Target, a bacterial YdhG-like domain-containing protein: MTSPAHQAIIDKIDPQKRQEIQQLHDLITSIVPDWEQWETKGIMGWGRYSYQGSSKACSGEWFHIGLSANKTGLSVYIIPSDENGMLPEQAKDKLGVASIGKSCIRTKSITKLNLPELEKLLKQAKSIIDS

Starting antibody Fv, numbered sequentially along each chain: VH: QVQLQHSGGGLEQPGGSLRISCAASGFIYKYPDSSWVRQAPGKGLQWVSTIRSAGGRTHYADSVRGRFTVSRDTSKNMVYLQMNSLRVEDTALYYCVKSGPPHDFWGQGTLVTVSS VL: DIQMTQSPATLSVSPGETVTLSCRASQSDNGWPAWYRHKAGQAPMILVSGFLFRASGAPARFSGSGYGTEFTLTITSLQSEDFAVYYCLQDDGYRLTFGQGTKVEVK

A model of the two together, with the target as the first chain:
């Protein structure tokens, strides 16, 4: 169940990475099948929320989970946090060969990731938002 | 609407103490990380301290370690900076910065002046 | 400790020009880079987050790029409000590390 917005992005991804992106897309979609699929800034997003700062310049919309690819690799974004902080940071040493930012997991290949651990984080993100 | 309200600030003598605080509201996610960043007159932005969203883990710039203590009250959405053993070089505008994807949010700052 | 080095320190340019500001981290880490514009008397304004992502309220003339330890900010068609100090920042989860700033000034 890939939205037209996501399919358009997938079709433009380098063929060598497209299969891996599709596998990640399927995993994410299986966990949050009811979340809106949309695109912003070239990132495939699941879920949409508004944030409002003190001005229009500090306001906008963002995703709860994101997926993108570039020539250096794949990025999975997990935005929800719990009382222990950002979810990717909490799994920093458990995700396999990946560069872990606050809310971002970057890897050269899905074969380098600990997919069971990634799935766990995605389910945690779902639980935080749906509860 | 995200709001970061500063309070505290003011004039103090070297060796004195001061506490500044930041009240947060309107964030989508609970327990965002909080940081203090300062700018001394004519200088760039300098990180001071961070308190992590969970567990209250704290981190400090070398220039303030042992003198400043960052803390929070999650029930009131407050973050505090206790500044002891103040020095003239601590004179700065102090900003509260809180994580709030897609980017961090900044307060307007509070002025701390340390002079004899 | 990670250090962030910005170049140039000062840039004298005319309105309407295109400029590129650079920032280099002393070591690669898993941080979250960002670019800010800071005008005196105001809170810093976020322009770019996560190497590439222009903040929603940042004008389209701002764009970011970067990989590893190298980050850039490009400003096309400079406007009057763009004459300010620009900071790069890396958030590694434990601290925020700022570059020393790049002053963009008229002429």
């Amino acid at each position: 169940m890939t939205s037209p917005a996501h399919q358009a992005i997938i079709d433009k991804i380098d063929p060598q990475k497209r299969q891996e992106i599709q596998q990640l897309h399927d995993l994410i979609t299986s966990i949050v099948p009811d979340w809106e699929q949309w695109e912003t800034k070239g990132i495939m997003g699941w879920g949409r929320y508004s944030y409002q700062g003190s001005s229009k310049a500090c306001s906008g919309e963002w995703f709860h989970i994101g997926l993108s690819a570039n020539k250096t690799g794949l990025s999975v974004y997990i935005i929800p946090s719990d009382e222990n902080g950002m979810l990717p940071e909490q799994a920093k040493d458990k995700l396999g060969v990946a560069s872990i930012g606050k809310s971002c997991i970057r890897t050269k290949s899905i074969t380098k990731l600990n997919l069971p651990e990634l799935e766990k984080l995605l389910k945690q993100a779902k639980s935080i938002i749906d509860s | 609407q995200v709001q970061l309200q500063h309070s505290g600030g003011g004039l103090e003598q070297p060796g004195g103490s001061l506490r500044i605080s930041c009240a947060a509201s309107g964030f989508i996610y609970k327990y965002p990380d909080s940081s203090w960043v300062r700018q001394a007159p004519g200088k760039g932005l300098q990180w001071v301290s961070t308190i992590r969203s969970a567990g209250g883990r704290t981190h400090y710039a070398d220039s303030v370690r042992g003198r400043f203590t960052v803390s929070r009250d999650t029930s009131k959405n407050m973050v505090y900076l206790q500044m002891n053993s103040l020095r003239v070089e601590d004179t700065a505008l102090y900003y509260c910065v809180k994580s709030g994807p897609p980017h961090d949010f900044w307060g307007q700052g509070t002025l701390v002046t340390v002079s004899s | 400790d990670i250090q962030m080095t910005q170049s140039p320190a000062t840039l004298s340019v005319s309105p309407g020009e295109t400029v590129t500001l650079s920032c280099r981290a002393s070591q690669s880490d898993n941080g979250w880079p960002a670019w800010y514009r800071h005008k005196a008397g105001q809170a810093p304004m976020i322009l770019v987050s996560g190497f590439l992502f222009r903040a929603s309220g940042a004008p389209a003339r701002f764009s970011g790029s970067g990989y590893g330890t190298e980050f850039t900010l490009t400003i096309t068609s400079l406007q009057s409000e763009d004459f300010a100090v620009y900071y790069c920042l890396q958030d590694d989860g434990y601290r925020l590390t700022f570059g020393q700033g790049t002053k963009v000034e008229v002429k």

All structures and binding outcomes are computed rather than measured.

## Design 1

Relative to the starting Fv, the heavy-chain mutations H:Y29L and H:A54V make the predicted interaction weaker. H:Y29 lies against target residues Y49, I79 and P80 (target residues carry no prefix) and hydrogen-bonds to H64, while H:A54 pairs its backbone with that of E83 and touches N84. The mutant cannot be placed reliably. Losing the tyrosine ring and hydroxyl is a plausible cause, but the valine may contribute.

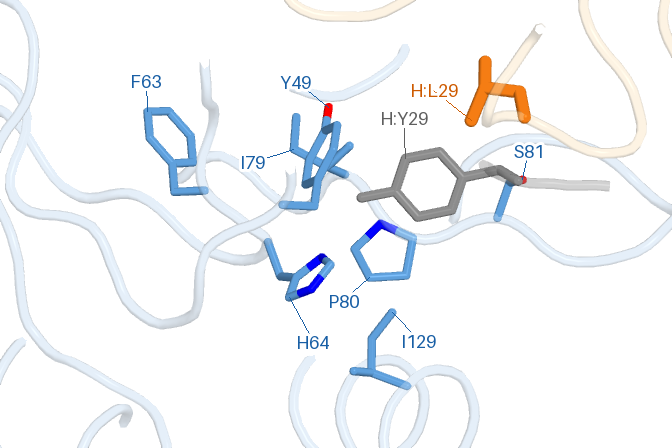
H:Y29L near Y49, H64, I79 and P80, with the old side chain gray, the new one orange and target residues blue. Throughout, dashed lines are the polar contacts of just the one model drawn; the text goes by what most predictions agree on, which may be fewer bonds.

## Design 2

Here H:P102I is examined, and predicted binding is greatly diminished. In the parent, still the starting Fv, this CDR-H3 proline rests against Y51 and W62; the mutant has no dependable bound structure. Isoleucine is also nonpolar, so proline's ring shape or backbone constraint probably matters.

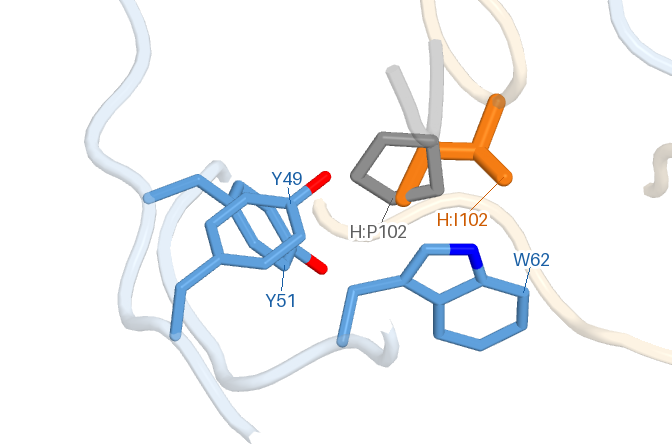
H:P102I beside Y49, Y51 and W62.

## Design 3

For H:D33A with H:P102M, the predicted effect on binding is unfavorable. Alanine removes a CDR-H1 charge that pairs with K102 but lies near the acidic E89, and methionine replaces the proline facing Y51 and W62 with a flexible chain. The new binding geometry is uncertain, and either mutation could be responsible.

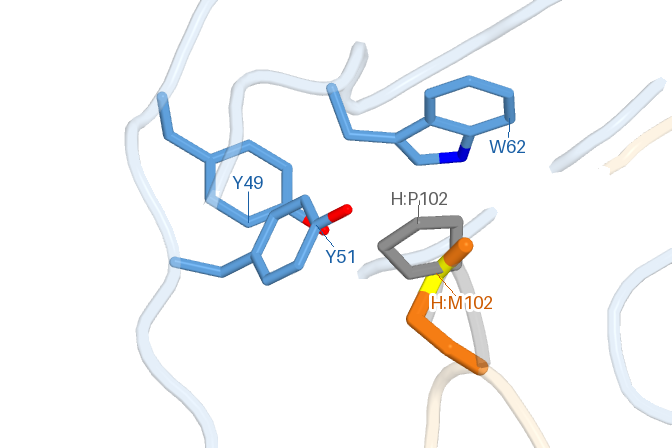
H:P102M beside Y49, Y51 and W62.

## Design 4

Modelling suggests that H:S99T and H:G100Q leave affinity higher than before. In CDR-H3, H:T99 gives up serine's hydrogen bond to K102 and only grazes that residue and M86. Where glycine had no stable contact, H:Q100 hydrogen-bonds to S81 and lies against M86. This added reach may outweigh the losses, which include a backbone bond between light-chain L:G57 and A57, although the mutations are not separated. Both are carried forward.

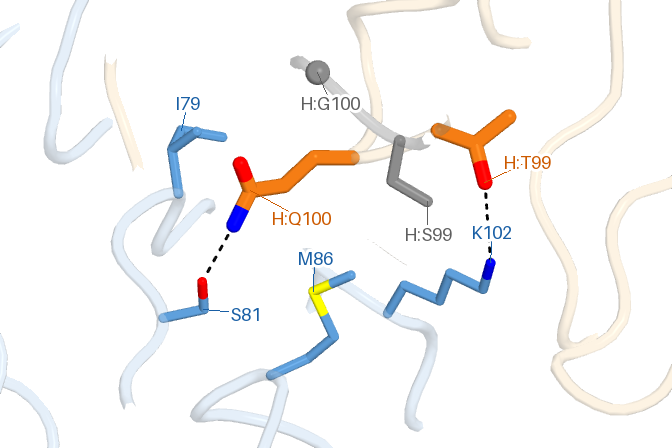
H:S99T and H:G100Q with I79, S81, M86 and K102.

## Design 5

H:S53A with L:G31D yields a binder predicted to grip the target more firmly than the parent. In CDR-H2, H:S53 only brushes E83, G85 and M86, whereas alanine settles against N84. In CDR-L1, a glycine that skims R106 becomes an aspartate that contacts G101 and hydrogen-bonds to the K102 backbone. Neighboring L:N30 gains a backbone hydrogen bond to R106. Either loop could supply the benefit, and this design becomes the parent.

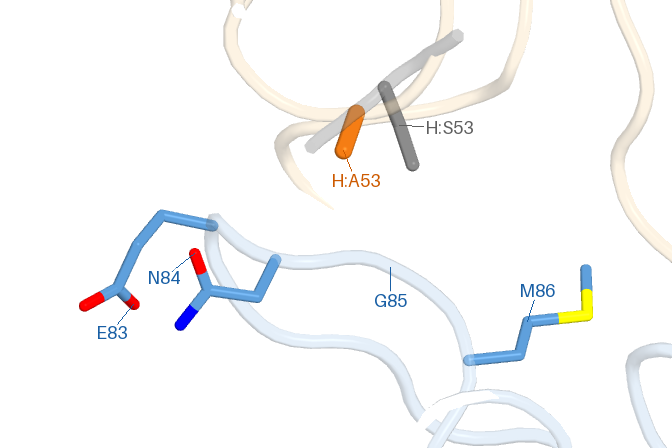
H:S53A next to E83, N84, G85 and M86.

## Design 6

The expected effect of H:P102D with L:F53R is that binding gets much weaker. No trustworthy complex emerges. Judging from the parent, aspartate would bring charge against the aromatic Y51 and W62, while arginine would replace a ring touching K41 and I43 with a charge that K41 could repel.

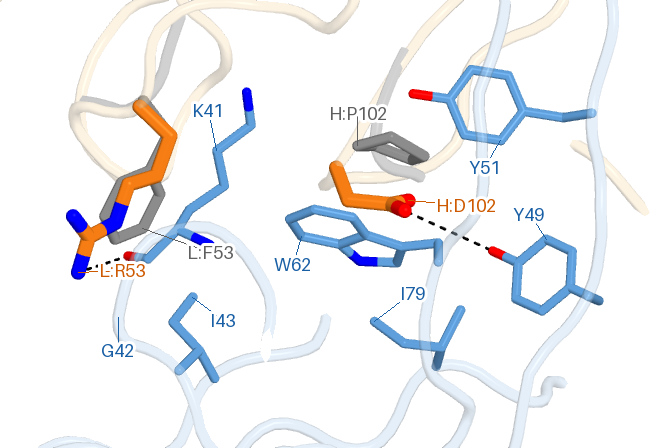
L:F53R and H:P102D with K41, I43, Y51 and W62.

## Design 7

Relative to the parent, H:A54S makes the modelled interaction weaker. Alanine sits against E83, and their backbones hydrogen-bond. Serine instead bonds to the N84 backbone, while H:Y29 gains contact with I129. The hydroxyl may draw CDR-H2 away from a better arrangement on E83.

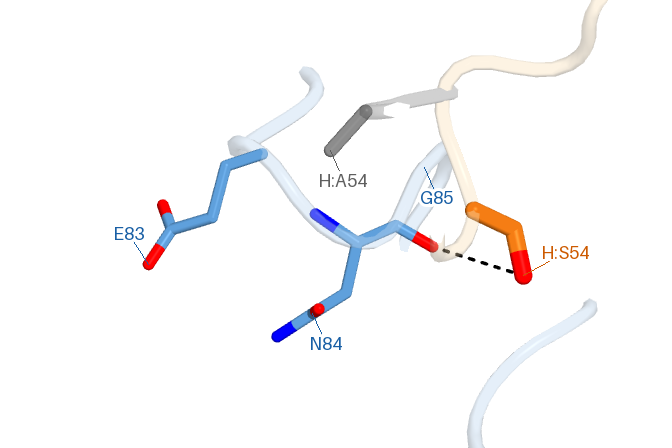
H:A54S near E83, N84 and G85, with the parent superimposed on the new pose.

## Design 8

Here H:P101L is examined, and computed binding is diminished. Leucine keeps proline's backbone hydrogen bond to Y49 and its packing with I79 and M86, so the contacts do not explain the result. Proline may help hold CDR-H3 in shape.

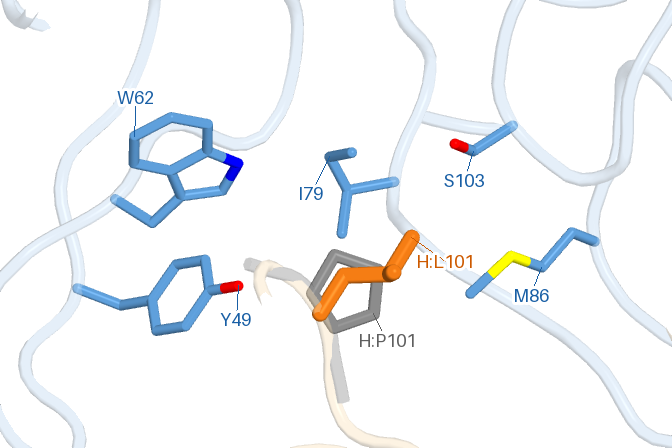
H:P101L among Y49, W62, I79 and M86.

## Design 9

For H:I28P, the predicted effect on binding is favorable. Both residues lie against Y49, but their neighbors change: H:Y29 gains a hydrogen bond to Y49, and H:Y31 meets S81 through packing and a backbone hydrogen bond. H:D33 leaves both its partner K102 and the like-charged E89, and H:A53 leaves N84. Proline probably acts by setting the conformation of CDR-H1, and it is retained.

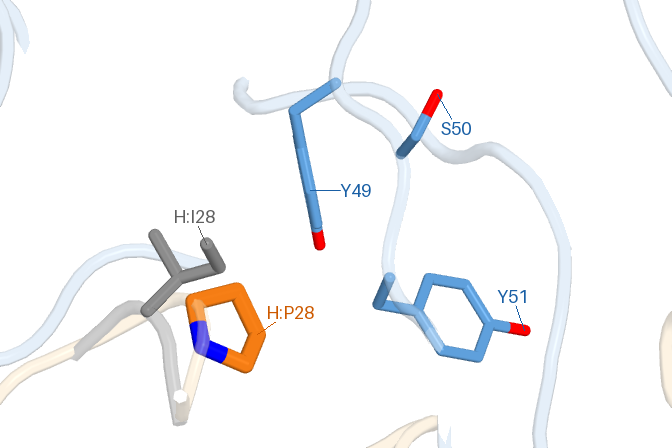
H:I28P alongside Y49, S50 and Y51.

## Design 10

Modelling suggests that H:T99S and L:F53L leave affinity far lower than before. H:99 stays marginal, brushing K102 instead of M86, while L:53 moves from I43 to K41 and W62. The H:Y29 and H:Y31 contacts gained in design 9 disappear, and salt bridges from H:D33 to K102 and H:R52 to E89 return, with H:D33 again near E89. The CDR-H1 shift may be costly, but cannot be assigned to either mutation.

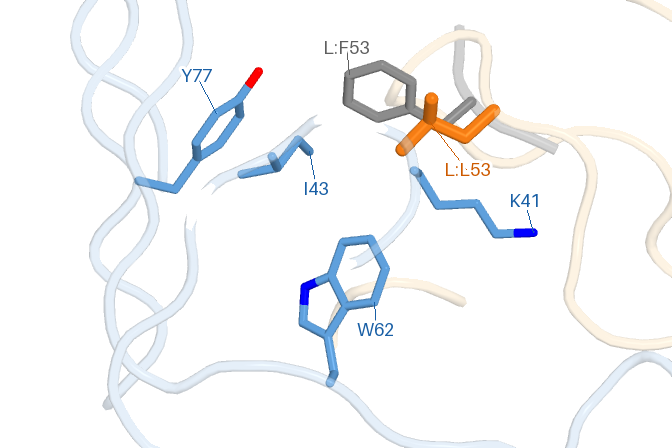
L:F53L with K41, I43, W62 and Y77.

## Design 11

H:Q100S with L:N30D yields a binder expected to hold the target less firmly than the parent. H:Q100 hydrogen-bonds to S81 and the I79 backbone and touches M86; the shorter serine makes no lasting contact. L:D30 still engages S99 and R106 but loses asparagine's hold on I100. The CDR-H1 gains of design 9 also vanish, though salt bridges to K102 and E89 form. A need for glutamine's length would fit design 4, but is not isolated here.

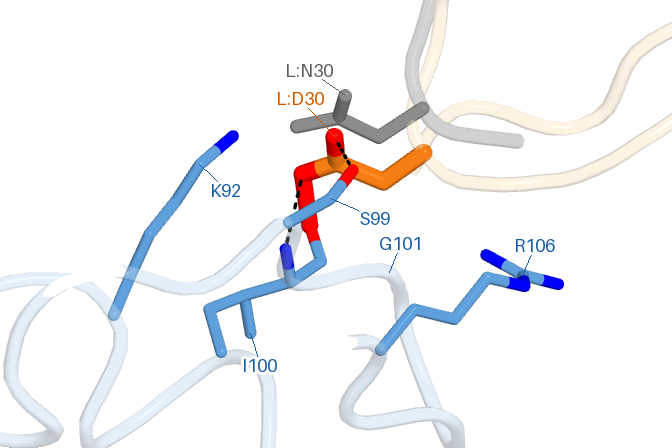
L:N30D near S99, I100, G101 and R106.

## Design 12

The predicted effect of H:F105P is that binding gets much weaker. Phenylalanine covers Y51 and G53, whereas proline scarcely reaches G53. Hydrogen bonds from H:Q100 to S81 and H:Y29 to Y49 are also lost, suggesting that proline disturbs the surrounding loops besides removing aromatic packing.

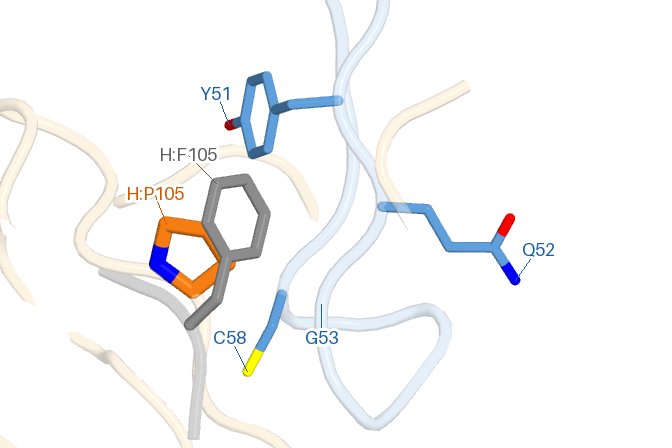
H:F105P beside Y51, Q52 and G53.

## Design 13

Relative to the parent, H:P102I and L:S56N make the computed interaction weaker. Isoleucine keeps proline's contact with W62 but loses I79, which H:P101 picks up, and H:Q100 loses its hydrogen bonds to I79 and S81. L:N56 preserves serine's hydrogen bond to Y51, bonds to the E61 backbone and touches W62. Given design 2, isoleucine is the likelier liability; the asparagine's own effect is unknown.

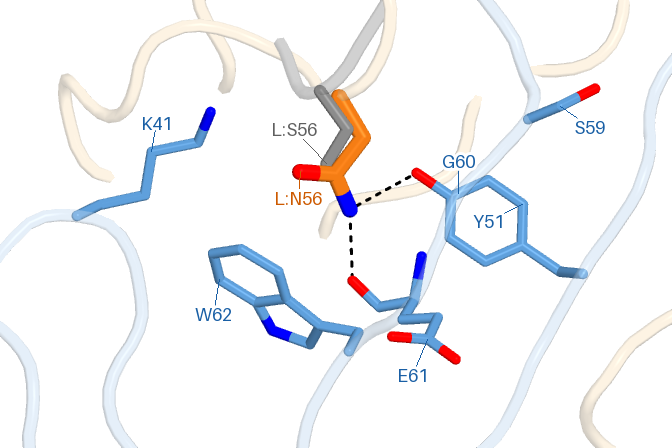
L:S56N with Y51, E61 and W62.

## Design 14

Here L:W32Y and L:F53A are examined together, and predicted binding is enhanced. Tyrosine rests against R106 as tryptophan did, while L:53 trades I43 for K41. Nearby L:F51 gains contact with W62, and the salt bridges from H:D33 to K102 and H:R52 to E89 return. L:D31 loses its salt bridge to K102, and H:P101 leaves M86. Smaller side chains may let the light chain seat better, and both mutations are kept.

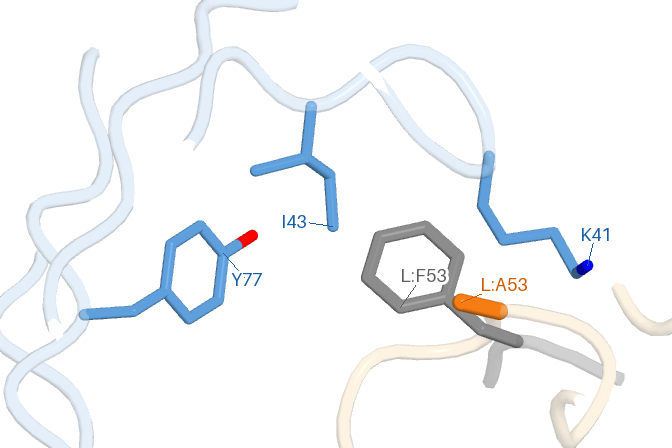
L:F53A near K41, I43 and Y77.

## Design 15

For L:Y94S, the predicted effect on binding is about neutral. This CDR-L3 tyrosine only grazes K92 and serine makes no persistent contact, consistent with a peripheral position. The parent is unchanged.

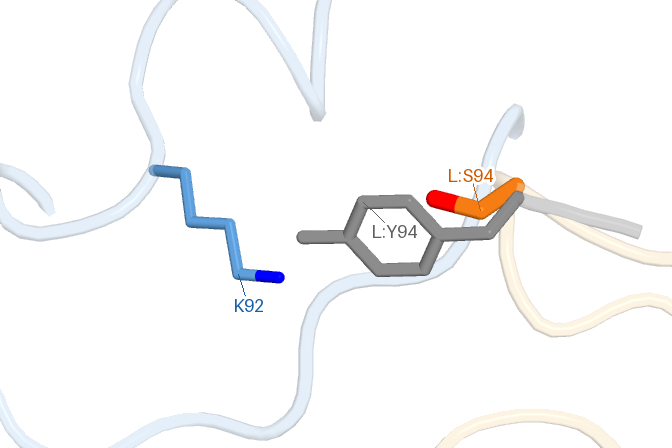
L:Y94S near K92.

## Resulting binder and target preferences

Design 14 is the best overall and is predicted to bind far better than the starting Fv, through a confidently modelled interface. It carries H:I28P, H:S53A, H:S99T, H:G100Q, L:G31D, L:W32Y and L:F53A.

Its sequence: VH: QVQLQHSGGGLEQPGGSLRISCAASGFPYKYPDSSWVRQAPGKGLQWVSTIRAAGGRTHYADSVRGRFTVSRDTSKNMVYLQMNSLRVEDTALYYCVKTQPPHDFWGQGTLVTVSS VL: DIQMTQSPATLSVSPGETVTLSCRASQSDNDYPAWYRHKAGQAPMILVSGFLARASGAPARFSGSGYGTEFTLTITSLQSEDFAVYYCLQDDGYRLTFGQGTKVEVK

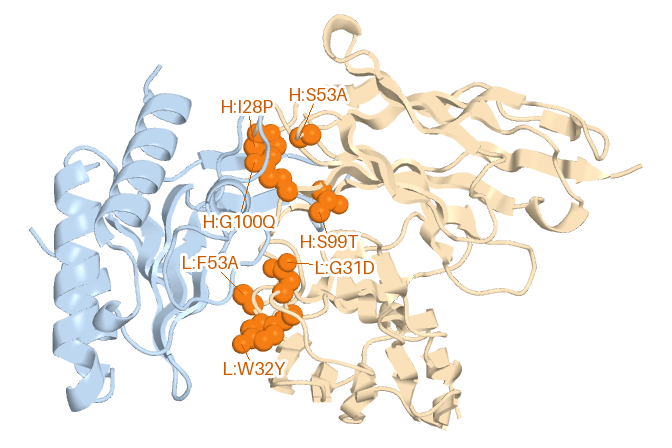
The final complex, with the target pale blue, the binder pale orange and side chains that differ from the start as orange spheres.

The predictions favor rings against the target's aromatic and nonpolar surface of Y49, Y51, W62 and I79. These come from prolines at H:28 and H:102, tyrosine at H:29 and phenylalanine at H:105, joined by H:H103 and L:F51, which were never varied. Proline is also preferred over leucine at H:101.

Around this surface, the favored design uses polar side chains to reach the target's backbone: H:Q100 at I79, L:N30 at I100 and L:D31 at K102. It has threonine at H:99, tyrosine at L:32 and compact alanines at H:53, H:54 and L:53, although among these surrounding positions only H:54 was tested alone. H:D33 and L:D91 pair with K102 and H:R52 with E89, but the heavy-chain salt bridges also appear in poorer designs and do not ensure a gain.

The predictions disfavor replacing the CDR-H3 prolines, introducing proline at H:105 and adding a hydroxyl at H:54. On the weaker evidence of paired mutations, they also disfavor leucine at H:29, a short side chain at H:100, and arginine or leucine at L:53.